Nanobody Variants Against a Bordetella RNA 2',3'-Cyclic Phosphodiesterase

A proline near the end of a helix marks the site considered here on the RNA 2',3'-cyclic phosphodiesterase of Bordetella. Its nonpolar ring lies among charged side chains, with a second helix and an acidic loop nearby. Every structure and binding outcome below comes from computation, and none from experiment.

Target sequence: MPSGHNRPMAIPSYAGSARLFFALWPSAALAGQLAAWARHAQPYCGGRIMRADTLHITLAFLGPASPARTRQLIDYTRQSRIAPGEIRIARYGSFKRPRIIWAGPEGRHEALAALHEQIWRDIAPLGWIQEEPDFTPHVTLLRKASGFEPPDPPGALDWPYAHFCLMASEPGGQSRYRELARSR

Starting nanobody: EVQLLESGGGEVQPGGSLRLSCAASGFAVGDYLMSWYRQAPGKQREWVSVILINGILLYAESVKGRFTISRDNAKNTLYLQMSSLRAEDTAVYYCVRVGRPRDRRLRRWENYWGQGTLVTVKP

Predicted structure:
Amino acid sequence: MPSGHNRPMAIPSYAGSARLFFALWPSAALAGQLAAWARHAQPYCGGRIMRADTLHITLAFLGPASPARTRQLIDYTRQSRIAPGEIRIARYGSFKRPRIIWAGPEGRHEALAALHEQIWRDIAPLGWIQEEPDFTPHVTLLRKASGFEPPDPPGALDWPYAHFCLMASEPGGQSRYRELARSR
Amino acid sequence: EVQLLESGGGEVQPGGSLRLSCAASGFAVGDYLMSWYRQAPGKQREWVSVILINGILLYAESVKGRFTISRDNAKNTLYLQMSSLRAEDTAVYYCVRVGRPRDRRLRRWENYWGQGTLVTVKP
Repeated sequence: MPSGHNRPMAIPSYAGSARLFFALWPSAALAGQLAAWARHAQPYCGGRIMRADTLHITLAFLGPASPARTRQLIDYTRQSRIAPGEIRIARYGSFKRPRIIWAGPEGRHEALAALHEQIWRDIAPLGWIQEEPDFTPHVTLLRKASGFEPPDPPGALDWPYAHFCLMASEPGGQSRYRELARSR
Repeated sequence: EVQLLESGGGEVQPGGSLRLSCAASGFAVGDYLMSWYRQAPGKQREWVSVILINGILLYAESVKGRFTISRDNAKNTLYLQMSSLRAEDTAVYYCVRVGRPRDRRLRRWENYWGQGTLVTVKP
């Protein structure tokens, strides 16, 4: 685990800038279970298994940000509160063009859809424009997959959540993530 | 019909204070994100502050600590209290009702803008 999470926030450099996103982050135990789902699917789909400590659901991708915009997002995140909820992870899915196998809920999750829309609405005055047309909550398990018909999942997983995080994805490293702020 | 009527602009000396008001009609200010923007001569329009529906207050770095956004739901009015004013604060200030998504995409939402009120900070 990165030891720098307790330090005062460092603003990412624009040269090789970290990319910001909002996410739900699993407990260590749940991450281990999701990693087992990746190992279960890999013989059928190929690809590279994502490390357990990188598994998450992205709520909104933002990309690089100036130090001032990053501080605004931190302030927003720290003041935010959300109702506690639960996600039932019950299926595999795939995105063929990016060659991703993922885990996620069956059907629509209304509370997550509302949270996704609320975040984009709330940060729009700060100049953030949503580019993605749809929201499909998912945890990326395999990248560079060569097959896109995953097996039945080993079972269902319950993902309780009570907050969301503002994360930075550091450049040059192998999926290095740092938490900048969390909602209350 | 939605209307936003700003007032309170004027000339002020550096270090002075002004309070801008935005009287809203056609909707309740507490149901929307309400924002202030400004445009200095020869510059692009810039965001100043927003009050979210749940009361979260956010500020541009350049005004944080000097400006305070607030609303009065009973009077249906948005405010911007400005203090420690500087020459670079000279601009037309706009009250804005931030667009509300009707579907999952923000691209179809448009903000509603007031006519603006001029603030001039004299050297």

Residues are numbered sequentially along each chain, without an antibody scheme. The proline is target P125, and at the start nanobody L33, W47, V50 and V98 surround it, while Y37 hydrogen bonds to its backbone. The nanobody's CDR2 lies along the second helix, at target D75, Y76 and Q79. Each round applies two edits to the best design so far and is judged against it.

Round 1 changes L to V at position 58 and Y to L at position 59, both in CDR2, and is predicted to diminish binding greatly. L58 rests against target D75, Y76 and L126, whereas Y59 only grazes Q72. The variant has no reliable placement on the target. Valine may be too short to span the two helices, although the edits cannot be separated.

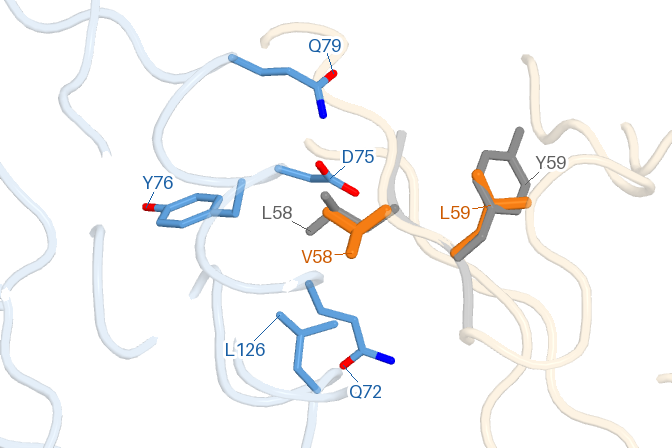
L to V at position 58 and Y to L at position 59, with old side chains gray, new ones orange, and target Q72, D75, Y76, Q79 and L126 blue. Here and below, any dashes link polar atoms that lie close in one sampled model; the description keeps to bonds found in a majority of the models.

In round 2, L to Y at position 52 accompanies L to H at position 106, and the modelled interaction gets much weaker. L52 in CDR2 lies against target Y76 and D122, while L106 in CDR3 has no lasting contact. The model finds no dependable pose, so the contacts cannot show which edit is responsible.

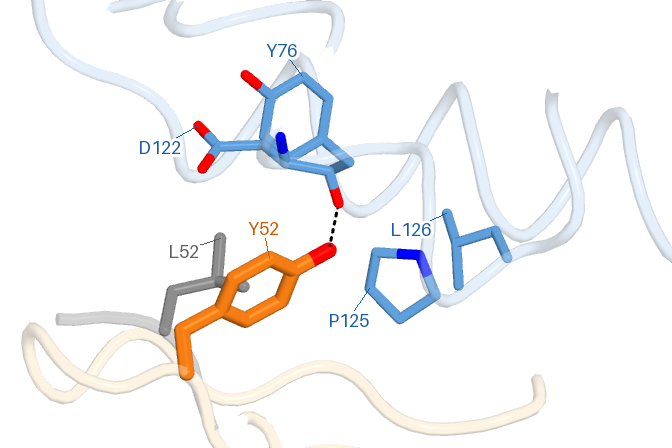
L to Y at position 52, beside target Y76, D122, P125 and L126.

Round 3 pairs L to Y at position 58 with R to M at position 105. This variant is far less likely to bind, by the model, and its position on the target is uncertain. A rigid aromatic ring may fit poorly where leucine sits between the helices, but the second edit also replaces a CDR3 arginine that touches target P133.

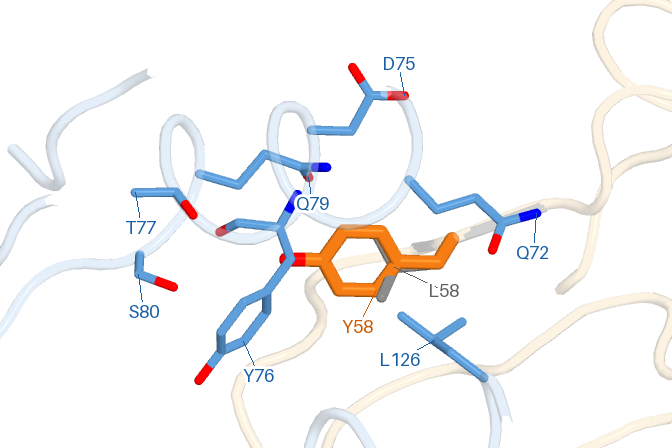
L to Y at position 58, overlaid on the earlier pose near target D75, Y76, Q79 and L126.

Round 4 makes L to V at position 33 and W to F at position 109, which together are predicted to be beneficial. In CDR1, L33 touches target R121, D122 and P125, and the smaller valine keeps only P125. Neither aromatic residue at CDR3 position 109 makes steady contact. Elsewhere, nanobody I56 gains target Y76, and nanobody R100 no longer sits close to target R121. Relief of that repulsion between positive charges may outweigh the loss of the Y37 hydrogen bond and the V50 contact with the proline. Both edits are carried forward.

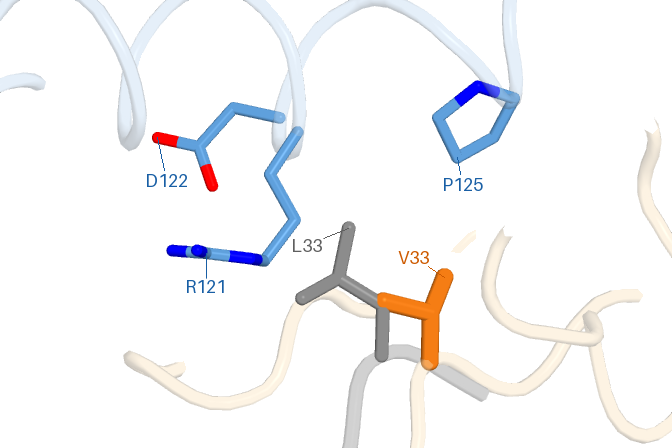
L to V at position 33, facing target R121, D122 and P125.

In round 5, I to N at position 56 and F to V at position 109 are predicted to be strongly deleterious. I56 in CDR2 covers target Y76, Q79 and S80, while F109 has no regular partner. No convincing pose emerges. Polar asparagine is plausibly a poor substitute against a tyrosine ring, though losing the phenylalanine may also matter.

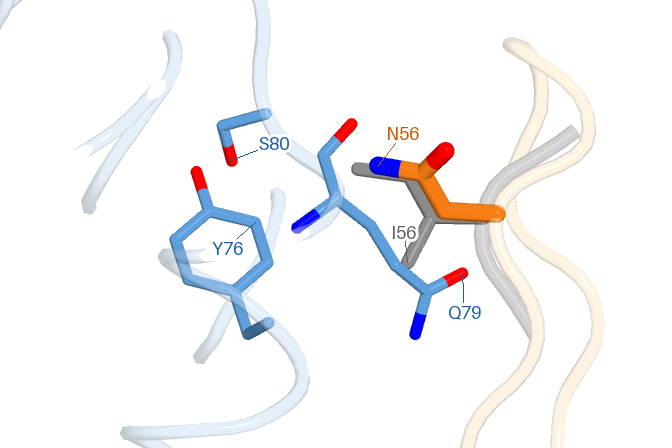
I to N at position 56, overlaid on the earlier pose with target Y76, Q79 and S80.

Round 6 changes L to V at position 52 and N to L at position 111, and the modelled interaction gets much stronger. V52 keeps the contact with target D122 but gives up Y76, and position 111 in CDR3 has no steady contact before or after. The nanobody shifts, bringing V33 against target R121 and S35 against P125, and restoring the hydrogen bond from Y37 to the P125 backbone. The gain may therefore come from better seating around the proline. This becomes the best design so far.

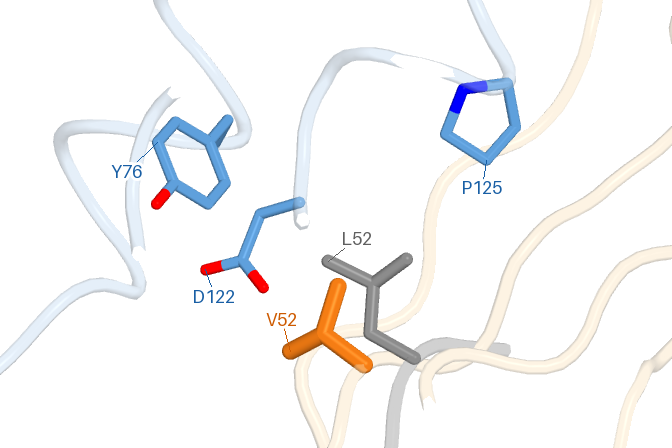
L to V at position 52, with target Y76, D122 and P125.

Round 7 combines V to L at position 52 with L to R at position 106 and is predicted to diminish binding. Leucine reaches target Y76 again, but nanobody I56 loses both Y76 and S80, and R106 merely brushes target Q130. In this setting, one residue's added contact may come at a neighbour's expense.

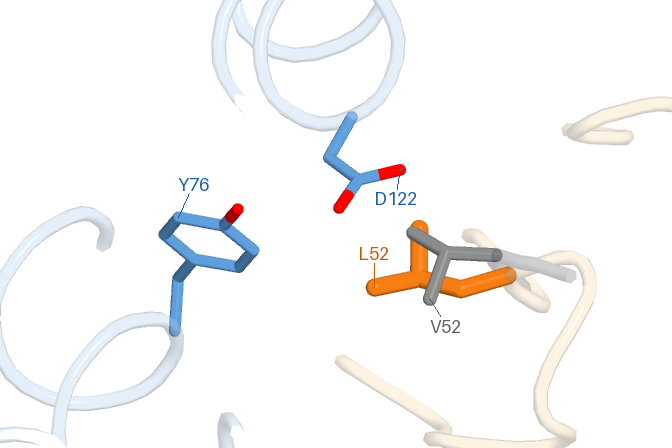
V to L at position 52, next to target Y76 and D122.

With V to Y at position 50 and F to E at position 109, the round 8 variant is much less likely to bind, by the model. Y50 in CDR2 keeps valine's contact with target P125, hydrogen bonds to its backbone and reaches L126. However, the pose shifts, and nanobody V33 and S35 come away from the proline. F109, which in the best design so far lies against target E117, W120 and R121, gives way to a glutamate that scarcely reaches A124. Crowding at the proline and lost aromatic packing are both plausible causes.

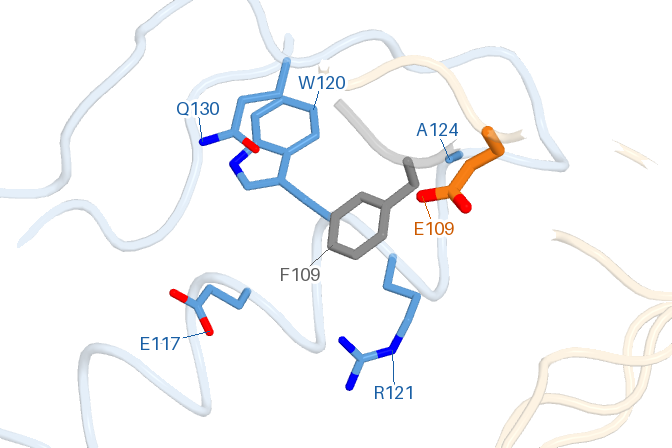
F to E at position 109, with target E117, W120, R121, A124 and Q130.

Round 9 introduces N to Y at position 54 and L to P at position 57, both in CDR2, and the modelled interaction weakens sharply. Position 54 only skims the target with either residue. L57 makes a backbone hydrogen bond to target Q79, which disappears with proline, and nanobody I56 loses target Y76. Proline lacks an amide hydrogen and restricts the backbone, so it probably disturbs this stretch.

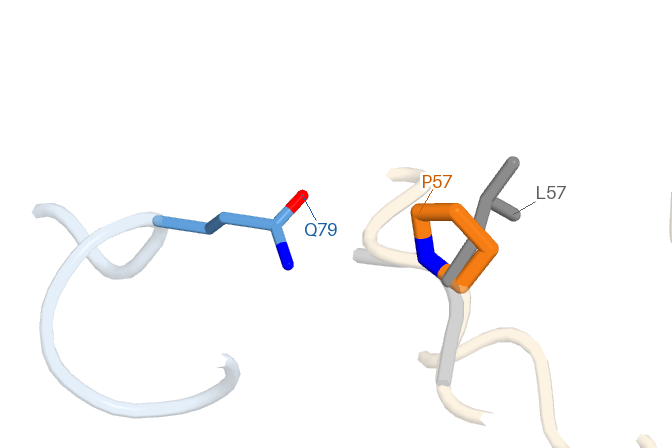
L to P at position 57, opposite target Q79.

In round 10, V to A at position 33 and R to Q at position 104 are predicted to diminish binding severely. V33 touches target R121 and P125, whereas alanine hardly reaches the proline. Position 104 in CDR3 has no stable partner in either design. The pose moves, nanobody S35, Y37 and W47 lose their packing against P125, and R100 again approaches target R121. Alanine may be too small to support this cluster.

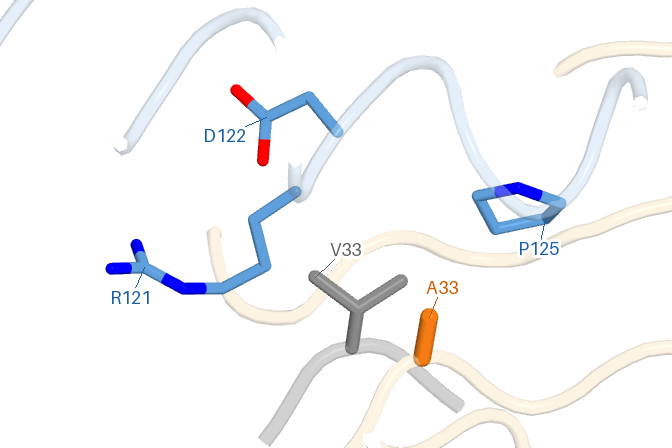
V to A at position 33, near target R121, D122 and P125.

Round 11 makes L to Y at position 58 and R to G at position 104, a pair predicted to be highly deleterious. The variant cannot be placed with confidence. R104 has no steady contact to lose, though glycine could loosen CDR3. A similar result in round 3, with a different partner edit, suggests that tyrosine cannot replace leucine against target D75, Y76 and L126.

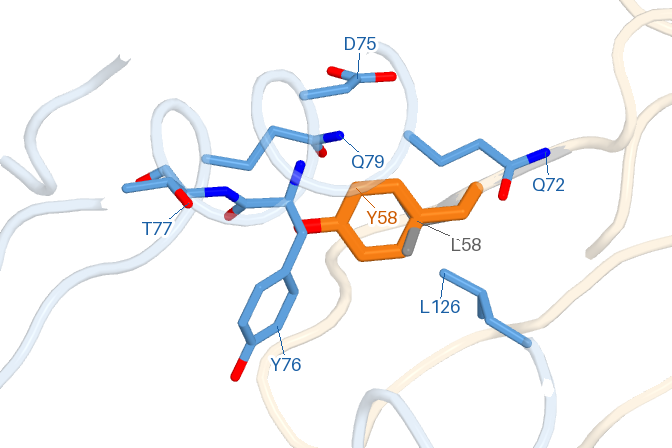
L to Y at position 58, superimposed on the earlier pose among target Q72, D75, Y76 and L126.

Round 12 changes V to I at position 33 and F to E at position 109, and binding becomes far less likely, by the model. I33 retains target R121 but loses P125, as do nanobody S35, Y37 and W47 in the shifted pose. E109 keeps none of phenylalanine's contacts. As in round 8, a negative charge seems ill suited to a patch containing target E117 and W120, although the larger isoleucine may contribute.

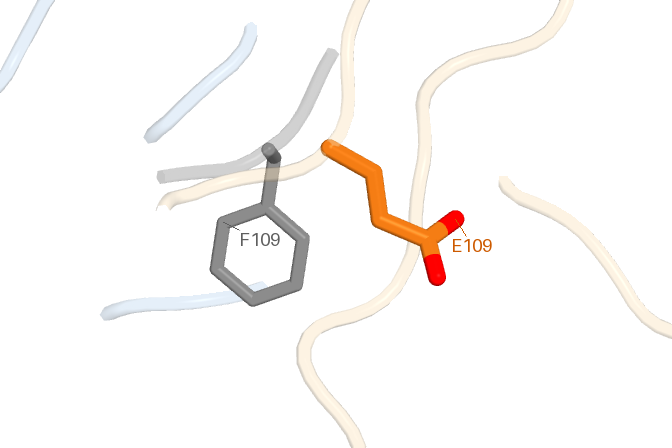
F to E at position 109, with the old nanobody laid onto the new pose and no target residue near enough to draw.

In round 13, I to V at position 53 and R to L at position 104 are predicted to be neutral. Shortening I53 in CDR2 removes its contact with target R121, and L104 makes only a glancing approach to P133. Both positions appear peripheral here, and neither edit is kept.

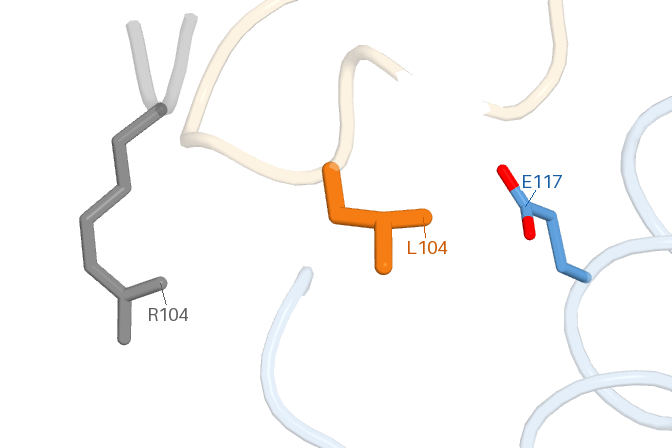
R to L at position 104, with the old nanobody laid onto the new pose and target E117 shown.

Round 14 pairs V to Y at position 52 with F to W at position 109 and is predicted to boost binding. Y52 keeps target D122, adds a hydrogen bond to its backbone and reaches Y76. W109 stays against target W120 and R121 and hydrogen bonds to E132 and the backbone of E117. Tryptophan offers a ring NH that phenylalanine lacks. Nearby, nanobody R100 gains a salt bridge to target E132, and R107 a backbone hydrogen bond to E131. These gains apparently outweigh the contacts that V33 and S35 lose with target P125, and I56 with Y76. Both edits are kept. Y52 also appears in round 2 and W109 in the start, so their value seems to depend on the surrounding sequence.

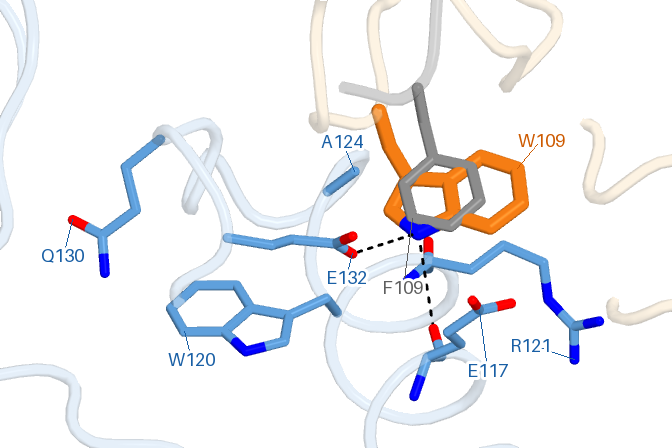
F to W at position 109, among target E117, W120, R121 and E132.

Round 15 makes V to E at position 98 and R to I at position 108, both in CDR3, and the modelled interaction gets far weaker. V98 sits against target P125, and R108 forms a salt bridge with E131. With no trustworthy pose for the variant, the likely explanation is chemical: one edit puts a charge beside a nonpolar ring, and the other removes a complementary charge.

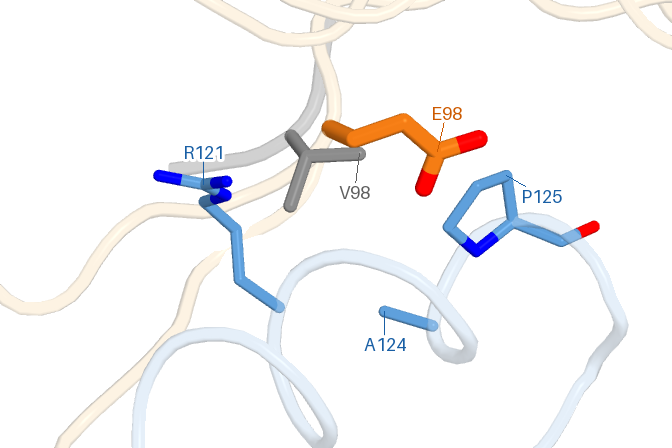
V to E at position 98, overlaid on the earlier pose with target R121, A124 and P125.

In round 16, R to H at position 108 and L to G at position 111 are predicted to be very deleterious. Histidine, shorter and mostly uncharged, loses the salt bridge to target E131 and just grazes I129. L111 by now rests on target A124 and I129, contacts that glycine does not make. The nanobody adopts a different pose, perhaps because CDR3 loses two anchors at once.

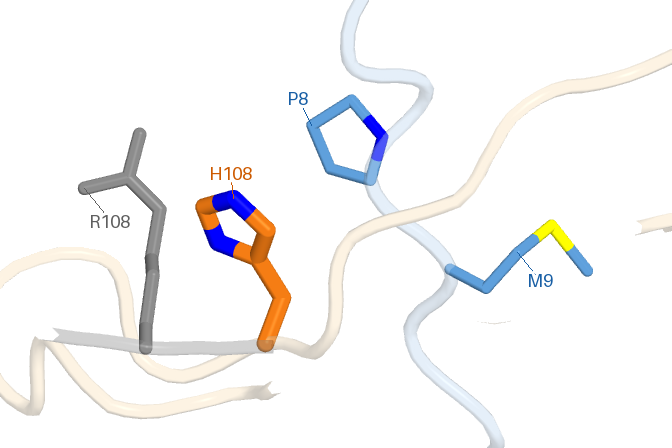
R to H at position 108, with the old nanobody laid onto the new pose and target P8 and M9 shown.

Round 17 changes R to G at position 100 and W to L at position 109, leaving the nanobody much less likely to bind, by the model. Glycine forfeits the salt bridges to target E117 and E132. Leucine touches only A124, with none of tryptophan's hydrogen bonds. As the pose shifts, CDR2 regains contacts with target Y76, Q79 and S80, but these evidently cannot compensate, and nanobody Y37 also leaves the proline.

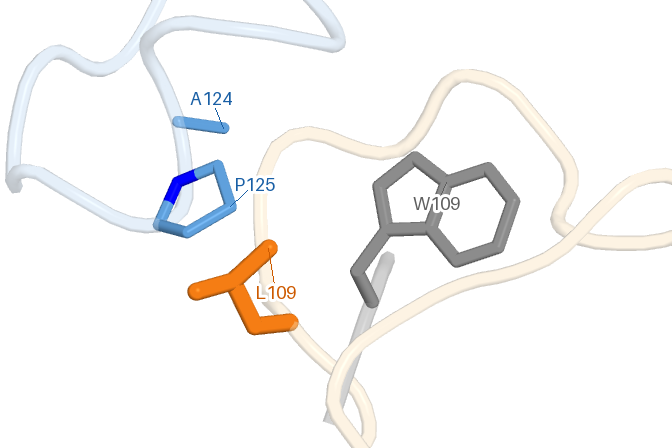
W to L at position 109, with the old nanobody laid onto the new pose beside target A124 and P125.

Round 18 combines Y to N at position 32 with Y to L at position 52, and the modelled interaction stays about the same. Position 32 in CDR1 makes no lasting contact either way. L52 still touches target Y76 and D122, without the hydrogen bond. Nanobody V33 and S35 regain target P125 while R100 and W109 lose their bonds to E132, a trade that appears roughly even. The edits are not kept.

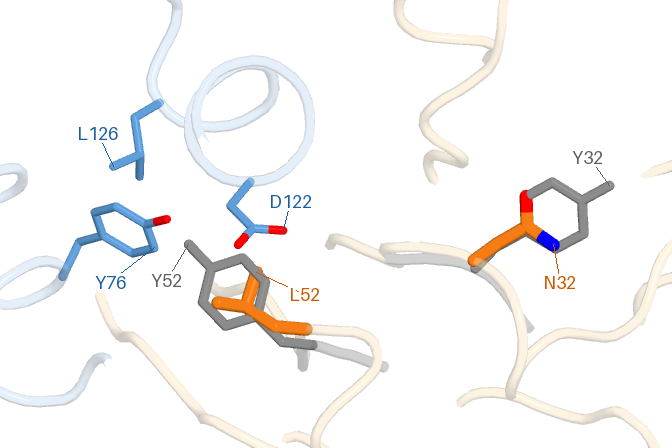
Y to L at position 52 and Y to N at position 32, with target Y76, D122 and L126.

The best design overall is that of round 14, which is far more likely to bind than the start, by the model. It carries L to V at position 33, L to Y at position 52 and N to L at position 111, with position 109 back at tryptophan.

Final nanobody: EVQLLESGGGEVQPGGSLRLSCAASGFAVGDYVMSWYRQAPGKQREWVSVIYINGILLYAESVKGRFTISRDNAKNTLYLQMSSLRAEDTAVYYCVRVGRPRDRRLRRWELYWGQGTLVTVKP

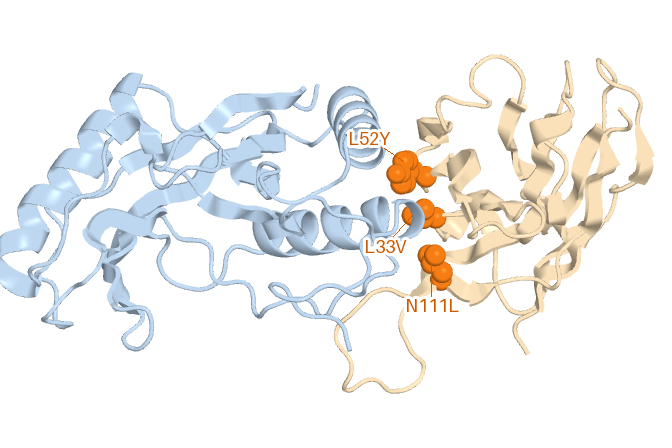
The whole final complex, with the target pale blue, the nanobody pale orange and side chains that differ from the start as orange spheres.

Against this target, the predictions favor a close, largely nonpolar enclosure of P125 by nanobody Y37, W47, V50 and V98, with Y37 bonding to its backbone and valine at position 33 beside target R121. Along the second helix they favor I56, L58, a non-proline residue at 57 and K64 opposite target D75. Position 52 accepts valine, leucine or tyrosine, depending on context. In CDR3 they favor an aromatic residue at 109 against target W120 and R121, leucine at 111 against A124 and I129, and arginines at 100, 107 and 108 to meet target E117, E131, E132 and D134.

Because the edits come in pairs, each single preference is an inference. With that caution, the predictions argue against acidic residues at 98 or 109, tyrosine at 50 or 58, shortening L58, a polar residue at 56, alanine or isoleucine at 33, and stripping CDR3 of the side chains that hold the acidic loop.